Designing a minibinder against the YppF-like protein from Bacilli

The target is the YppF-like protein from Bacilli: MHIHDLVDTFISERHYSPDTINNLLDYYQQKYITGKIEPNDYRNIFAYLHKQGATSAYETQQYYQKSY

The starting minibinder is: SALEEVYMILHFVNRLARLVRRKGRDGSVSRRELRKYLRIARRGFEDHLEEAREIARTSSDPETREAARRLIEVIEEILAEVEAAL

Backbone model:
């Protein structure tokens, strides 16, 4: 799975570029909740994007640990 | 690791809950459409609840078991909210 493919799909439908990993997560989540992608495909996309965001947002993840 | 999986599940369920709460608040979809979205979301929450329960039962790491127990509580609260909205 390549970030380029996920971004290209977003642009082809929305006609603008995503600014952040969260923009991509929101887009694919919307497709999931409206039944436009298979649940397993969404899970794989989510896991991939989560990992990409986690690499660059490590401080945010440590904050979530404190919340519980 | 299993602890990383717990954090990924927490991220997944929090984002999905946020989306369905927003759809319920802003009136952008009909009640029939909202119920359709809630049923799809419920399936995702239920699948991850089972995963969280398995981690809480089987992990050898106390930190991971505690995190999984807290995740179960989060998902159960979300599911109660979803059932009330259906």
């Amino acid at each position: 799975m390549h970030i380029h493919d996920l971004v290209d799909t977003f642009i082809s439908e929305r006609h603008y570029s995503p600014d952040t990993i969260n923009n991509l997560l929101d887009y694919y989540q919307q497709k999931y909740i409206t039944g436009k992608i298979e649940p397993n495909d969404y899970r794989n996309i989510f896991a991939y994007l989560h990992k990409q965001g986690a690499t660059s947002a490590y401080e945010t993840q440590q904050y979530y640990q404190k919340s519980y | 690791s299993a602890l990383e999986e717990v954090y990924m599940i927490l991220h997944f369920v929090n984002r999905l809950a946020r989306l369905v709460r927003r759809k319920g608040r802003d009136g952008s979809v009909s009640r029939r459409e909202l119920r359709k979205y809630l049923r799809i979301a419920r399936r995702g929450f239920e699948d991850h609840l089972e995963e969280a329960r398995e981690i809480a039962r089987t992990s050898s790491d106390p930190e991971t078991r505690e995190a999984a127990r807290r995740l179960i509580e989060v998902i159960e609260e979300i599911l109660a909210e979803v059932e009330a909205a259906l």

All the structures and binding outcomes here are computational predictions, and none has been measured.

1. The first mutant puts tryptophan in place of Phe12 in binder helix 1, where the phenylalanine rests against the target's Tyr42 and Phe46. Upon this edit, the complex is predicted to form far more readily than with the starting design. Trp12 keeps both partners and also reaches target Tyr32, so the larger indole ring probably covers this aromatic patch more fully. This mutant becomes the baseline, the best design so far and the one that further edits build on.

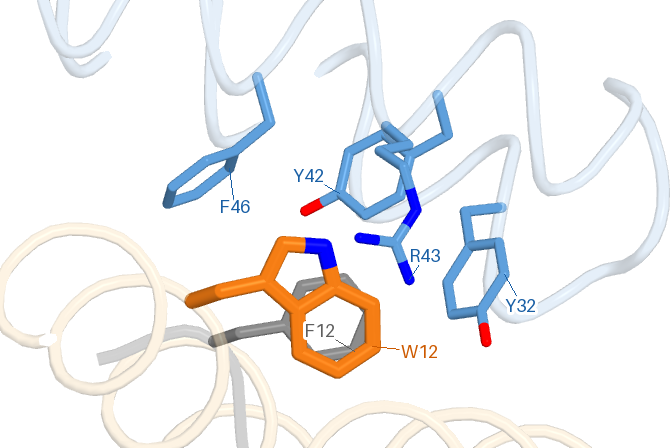
Tryptophan (orange) in place of binder Phe12 (gray), with target Tyr32, Tyr42, Arg43 and Phe46 in blue. The close-ups each come from a single predicted structure, whose polar contacts are dashed; the discussion ignores those that don't recur across predictions.

2. Next is glutamine in place of His11 in binder helix 1. The histidine lies against target Phe46 and His50 and hydrogen-bonds to the latter. The prediction flags a possible affinity loss against the baseline. Gln11 still touches His50, but the hydrogen bond and the Phe46 contact are gone, which suggests that a flexible amide cannot reproduce the fit of the imidazole ring. The edit is dropped.

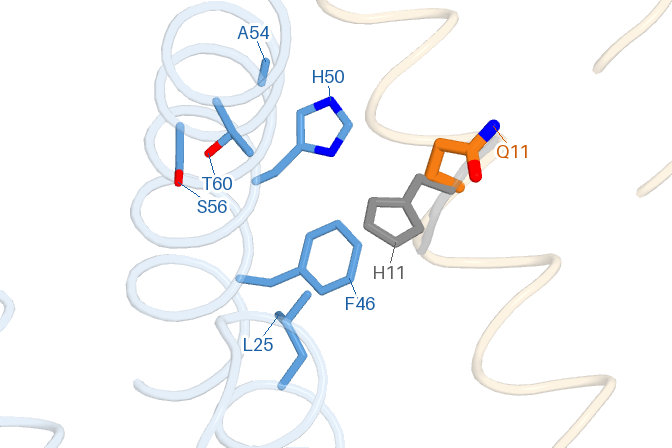
Glutamine in place of binder His11, with target residues including Leu25, Phe46 and His50.

3. This mutant has arginine in place of His11, the binder residue that meets target Phe46 and hydrogen-bonds to target His50. Adding this edit is expected to make binding much weaker. Arg11 keeps those interactions and adds a hydrogen bond to target Asn22, while binder Arg15 gains contact with Phe46. The contacts alone do not explain the loss, though a long, charged chain may suit the site less well than a compact ring. The baseline stands.

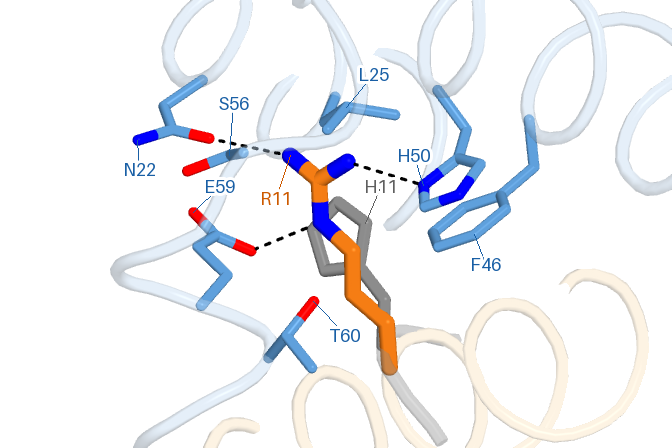
Arginine in place of binder His11, shown with target Asn22, Phe46, His50 and nearby residues.

4. Isoleucine goes in place of His11, replacing the binder's ring beside target Phe46 and His50 with a branched hydrocarbon. In this variant, predicted recognition of the target is far poorer than in the baseline. No reliable bound arrangement emerges, so there are no new contacts to read. Isoleucine has neither a flat ring nor a side chain that can hydrogen-bond, and either lack could matter. His11 stays.

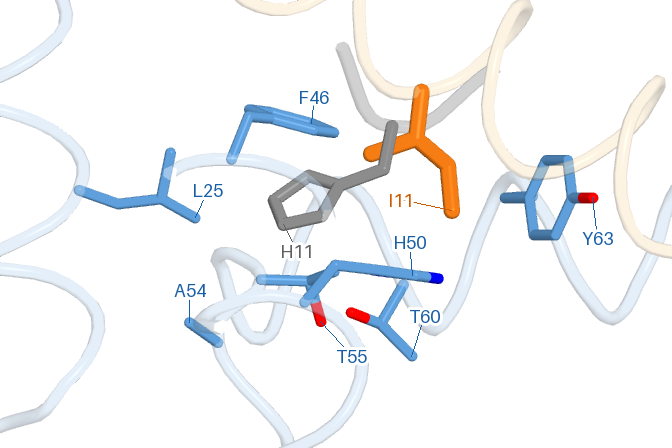
Isoleucine in place of binder His11, with target residues including Phe46, His50 and Thr55.

5. In binder helix 2, glutamine in place of Asp47 removes a negative charge that only grazes target Arg43 in the baseline. With this edit, the binder is predicted to grip the target about the same. Gln47 has no lasting contact with the target, and the binder shifts its position. The aspartate apparently contributes little here, despite the opposite charge nearby. The edit is not carried forward.

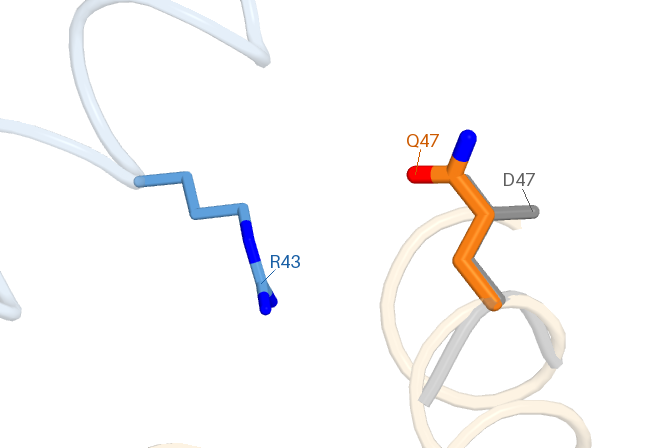
Glutamine in place of binder Asp47, with target Arg43.

6. Leucine in place of Lys23 changes a residue in binder helix 1 that just brushes target Gln30. Upon this edit, the modelled complex forms more readily. Leu23 makes no consistent contact with the target, so the gain has no direct explanation at the interface. Leucine may favor the local helix, or it may help to remove a charge from a stretch rich in arginines. The baseline now carries Trp12 and Leu23.

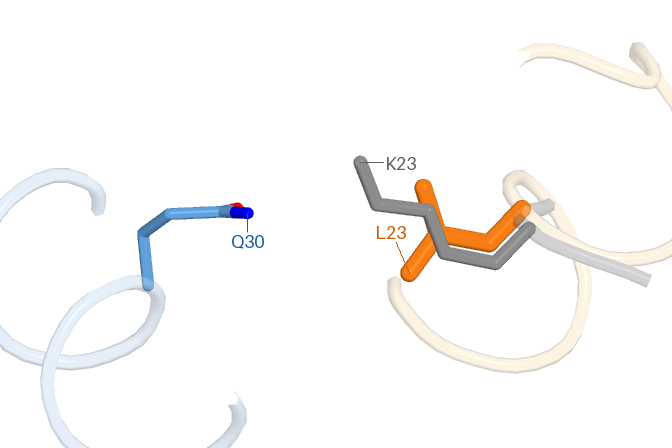
Leucine in place of binder Lys23, with target Gln30.

7. Arginine in place of His11 is now tried on this baseline, where the binder's histidine touches target Phe46, His50 and Thr55 and hydrogen-bonds to His50. The computed result flags a possible affinity loss. Arg11 hydrogen-bonds to target Asn22 and His50 and lies against Phe46, but misses Thr55. The binder shifts, and its Arg15 trades packing against target Gln29 for Phe46. Extra hydrogen bonding seems not to make up for the histidine's shape, and the edit is dropped.

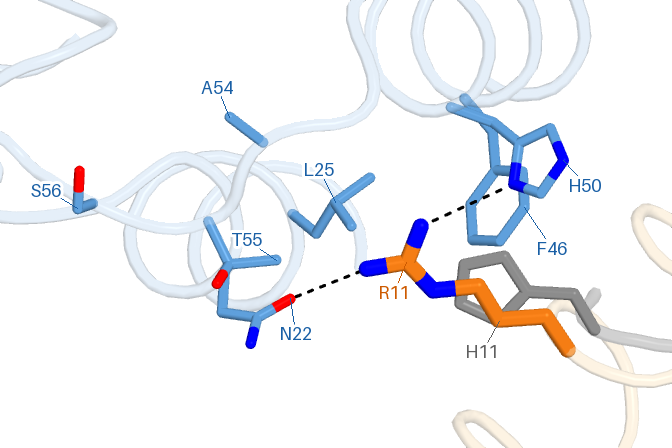
Arginine in place of binder His11, with target residues including Asn22, Phe46, His50 and Thr55.

8. This mutant has lysine in place of Leu10, a residue in binder helix 1 with only a glancing contact to target Tyr63. Adding this edit should, by prediction, leave binding about the same. Lys10 finds no steady partner on the target. The position probably lies at the rim of the interface, where a charged side chain can stay in water. The baseline keeps Leu10.

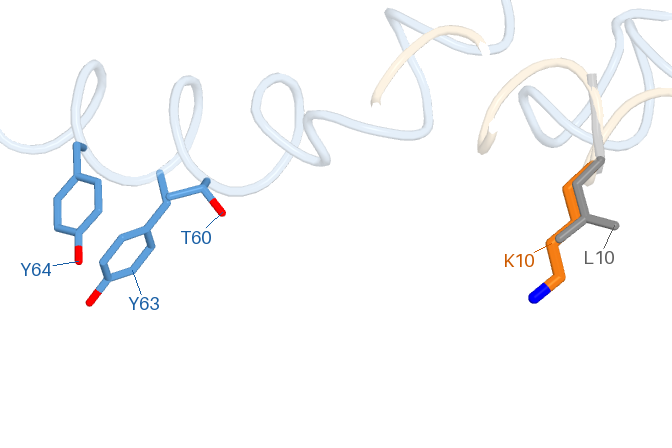
Lysine in place of binder Leu10, with target Thr60, Tyr63 and Tyr64.

9. Next comes tyrosine in place of Arg15 in binder helix 1. The arginine forms a salt bridge with target Asp26, hydrogen-bonds to the side chain and backbone of target Asn22, and lies along target Leu25 and Gln29, with its own backbone bonded to Gln29. In the tyrosine variant, modelled recognition is far poorer than in the baseline. Tyr15 retains much of this network and adds target Phe46, but it loses the Asn22 side-chain bond and offers Asp26 only a neutral hydrogen bond. Binder Leu16 also loses target Ile33. The missing charge pair is a likely cause, and Arg15 stays.

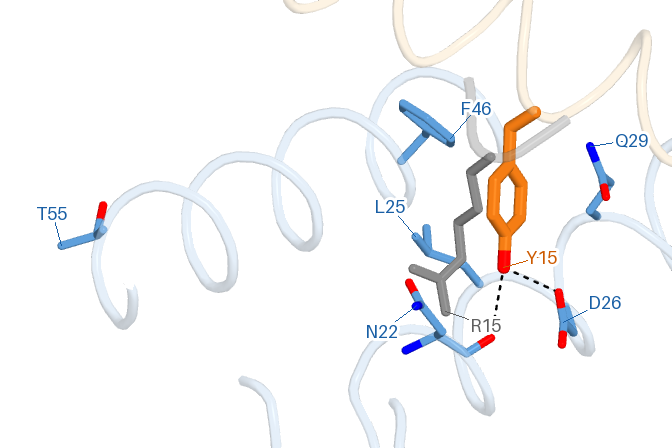
Tyrosine in place of binder Arg15, with target residues including Asn22, Leu25, Asp26 and Gln29.

10. Tryptophan in place of Leu16 alters a side chain in binder helix 1 that sits among target Gln29, Tyr32 and Ile33. With this edit, the binder is predicted to grip the target much worse. It can no longer be placed on the target with confidence. Leucine plausibly fills the available space already, leaving no room for a rigid indole. The baseline is unchanged.

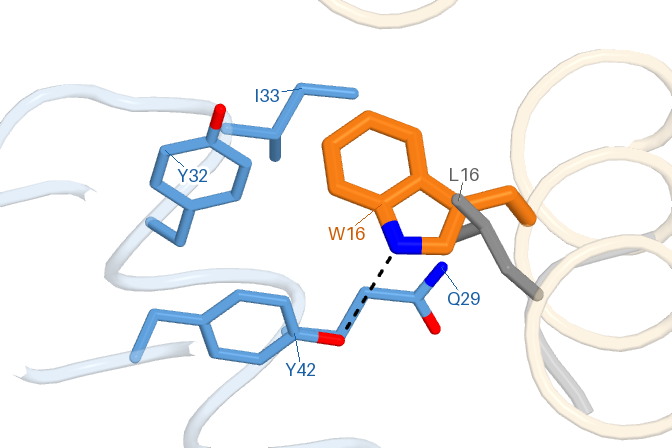
Tryptophan in place of binder Leu16, with target Gln29, Tyr32, Ile33 and Tyr42.

11. Phenylalanine in place of Trp12 restores the binder's starting residue at a site where the tryptophan touches target Tyr32, Tyr42 and Phe46. Upon this edit, the complex is expected to form far less readily. Phe12 keeps Tyr42 and Phe46 but does not reach Tyr32. Binder Arg15 now leans on target Asn22 instead of Gln29, and binder Leu16 loses target Ile33. The larger ring thus appears both to cover more surface and to help seat its neighbors. Trp12 is retained.

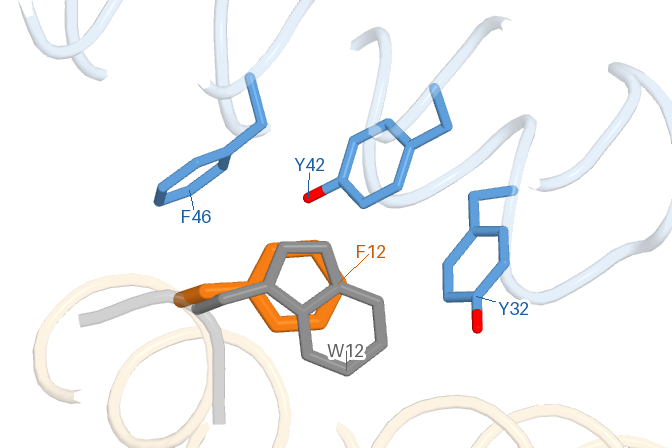
Phenylalanine in place of binder Trp12, with target Tyr32, Tyr42 and Phe46.

12. In binder helix 3, phenylalanine goes in place of Leu71, which has no persistent contact with the target. The prediction flags a possible large affinity loss. The mutant yields no dependable binding geometry, so contacts cannot account for the result. One possibility is that the bulkier ring disturbs how the binder's own helices fit together, and with them the binding face. The edit is dropped.

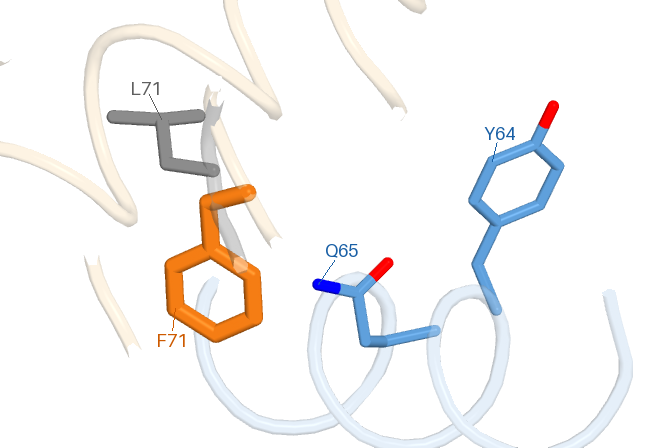
Phenylalanine in place of binder Leu71, with target Tyr64 and Gln65.

13. This mutant carries leucine in place of His48 in binder helix 2, where the histidine hydrogen-bonds to target Arg43. Adding this edit is predicted to make binding much weaker. Leu48 has no stable target contact, binder Trp12 gives up target Tyr32 for Arg43, and binder Arg15 and Leu16 both stop packing against target Gln29. The hydrogen bond, which a leucine side chain cannot make, may help keep the wider interface aligned. His48 stays.

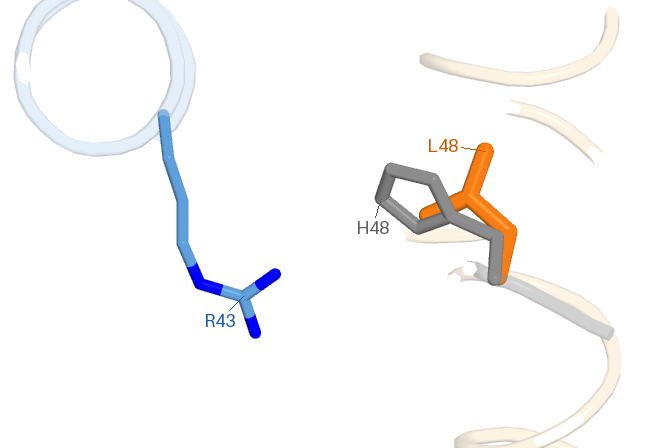
Leucine in place of binder His48, with target Arg43.

14. Proline in place of Tyr7 falls early in binder helix 1, where the tyrosine only skims target His50. In this variant, computed recognition of the target is about equal to that of the baseline. Pro7 has the same marginal contact with His50. Proline often disrupts helices, so its tolerance here may reflect a position near the start of the helix and at the edge of the interface. The edit is not kept.

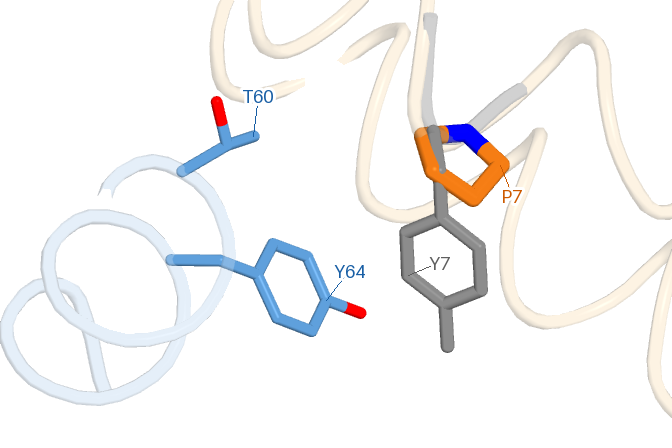
Proline in place of binder Tyr7, with target Thr60 and Tyr64.

15. Phenylalanine in place of Met8 changes a residue in binder helix 1 that nestles against target Phe46, Ala47 and His50. With this edit, the modelled binder grips the target much worse. Phe8 touches the same residues, while binder Arg15 moves its packing from target Gln29 to Asn22 and Phe46. The unchanged partners at position 8 do not explain the loss, but flexible methionine may follow this surface in a way that a rigid ring cannot. The baseline stands.

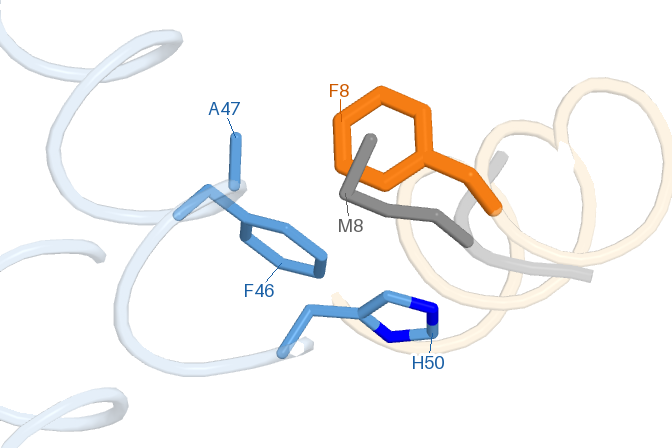
Phenylalanine in place of binder Met8, with target Phe46, Ala47 and His50.

16. Next is glutamate in place of Leu19 in binder helix 1, where the leucine rests on target Gln29 and Ile33. Upon this edit, the complex is predicted to form far less readily. Glu19 makes only faint contact with target Asp26, Gln30 and Ile33, and the backbone of binder Arg15 loses its hydrogen bond to Gln29. The likely costs are lost hydrophobic packing and a negative charge brought near Asp26. Leu19 is retained.

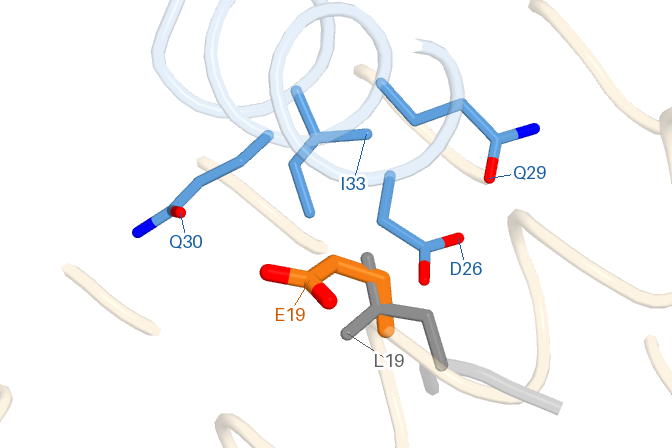
Glutamate in place of binder Leu19, with target Asp26, Gln29, Gln30 and Ile33.

17. Glutamine goes in place of Trp12, the binder residue lying against target Tyr32, Tyr42 and Phe46. The computed result flags a possible large loss of affinity. No trustworthy bound structure is found for this mutant. A smaller, polar side chain presumably leaves the aromatic patch poorly covered, which agrees with the preference for tryptophan over phenylalanine. The edit is dropped.

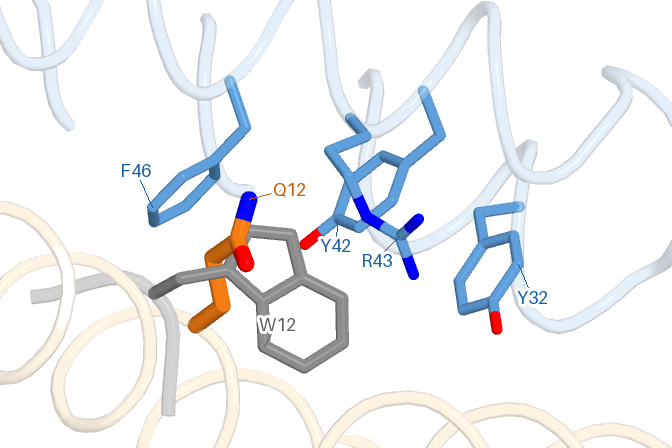
Glutamine in place of binder Trp12, with target Tyr32, Tyr42, Arg43 and Phe46.

18. Asparagine in place of Arg70 changes a residue in binder helix 3 that scarcely reaches target Lys66. Adding this edit is expected to make no real difference to binding. Asn70 has no sustained target contact, so this position probably adds little to the interface with either side chain. The baseline keeps Arg70.

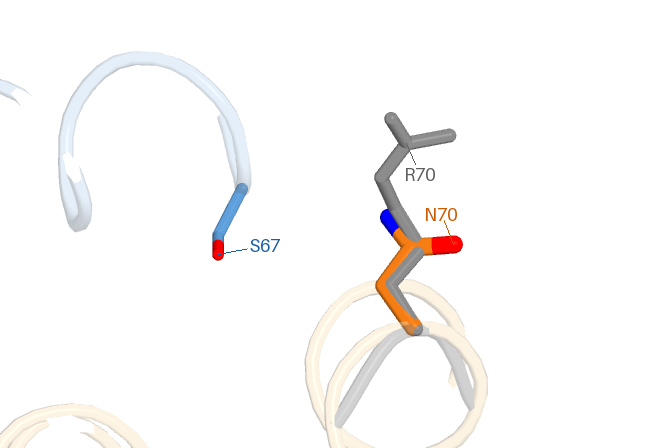
Asparagine in place of binder Arg70, with target Ser67 and the old binder superimposed on the new binding position.

19. In binder helix 2, asparagine goes in place of Ala41, which lightly touches target Ile33. In this variant, predicted recognition is far poorer than in the baseline. The binder's placement becomes too uncertain to assign contacts. A larger, polar side chain may crowd the area where binder Tyr37 and Ile40 meet Ile33, and asparagine also favors helices less than alanine does. The edit is not carried forward.

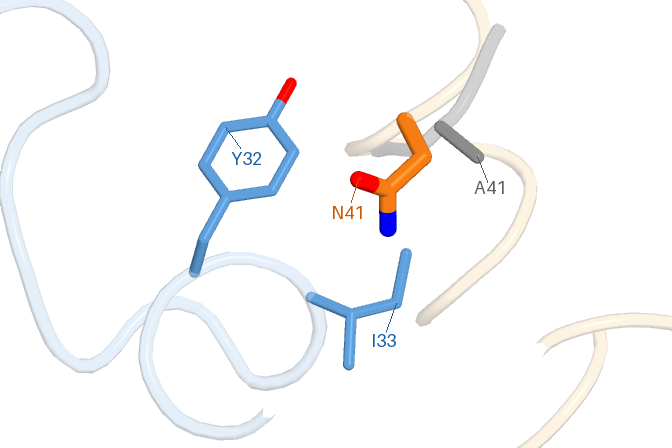
Asparagine in place of binder Ala41, with target Tyr32 and Ile33 and the mutant superimposed on the earlier design's binding position.

The best design overall is mutant 6, with tryptophan in place of Phe12 and leucine in place of Lys23. It is predicted to bind far better than the starting design, and its interface is modelled with confidence.

Its sequence is: SALEEVYMILHWVNRLARLVRRLGRDGSVSRRELRKYLRIARRGFEDHLEEAREIARTSSDPETREAARRLIEVIEEILAEVEAAL

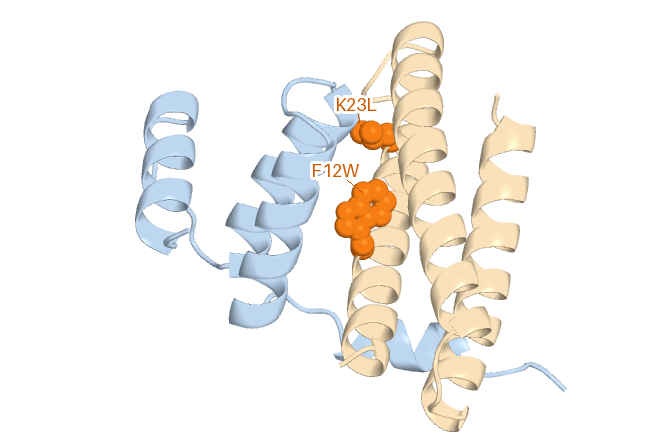
The whole final complex, with the target in pale blue, the binder in pale orange and the side chains that differ from the start, Trp12 and Leu23, as orange spheres.

For this target, the predictions favor a binder whose helix 1 carries most of the interface. They call for a large aromatic at binder position 12, where tryptophan spans target Tyr32, Tyr42 and Phe46. Beside it, they favor flexible Met8 and compact, hydrogen-bonding His11 on the binder, both facing target Phe46 and His50. Binder position 15 suits arginine, which pairs with target Asp26 and bonds to Asn22, while positions 16 and 19 suit medium-sized hydrophobic side chains against target Gln29 and Ile33. Leucine is preferred to lysine at binder position 23, for reasons the contacts do not show.

Binder helix 2 supports this face, with the predictions favoring a hydrogen bond from His48 to target Arg43 and a small residue at position 41. In the final model, binder Tyr37 and Ile40 also cover the target's stretch from Tyr32 to Thr34, and binder Arg18 and Glu51 form salt bridges with target Glu59 and Arg43 respectively, although no mutant tests those binder residues. Binder positions 7, 10, 47 and 70 each tolerate the one substitution tried, without a predicted gain.

The predictions argue against bulky rings at binder positions 8, 16 and 71, a smaller side chain at 12, a negative charge at 19 and asparagine at 41. They also disfavor giving up the histidines at 11 and 48 or the positive charge at 15, even where a replacement at 11 or 15 keeps most of the same partners.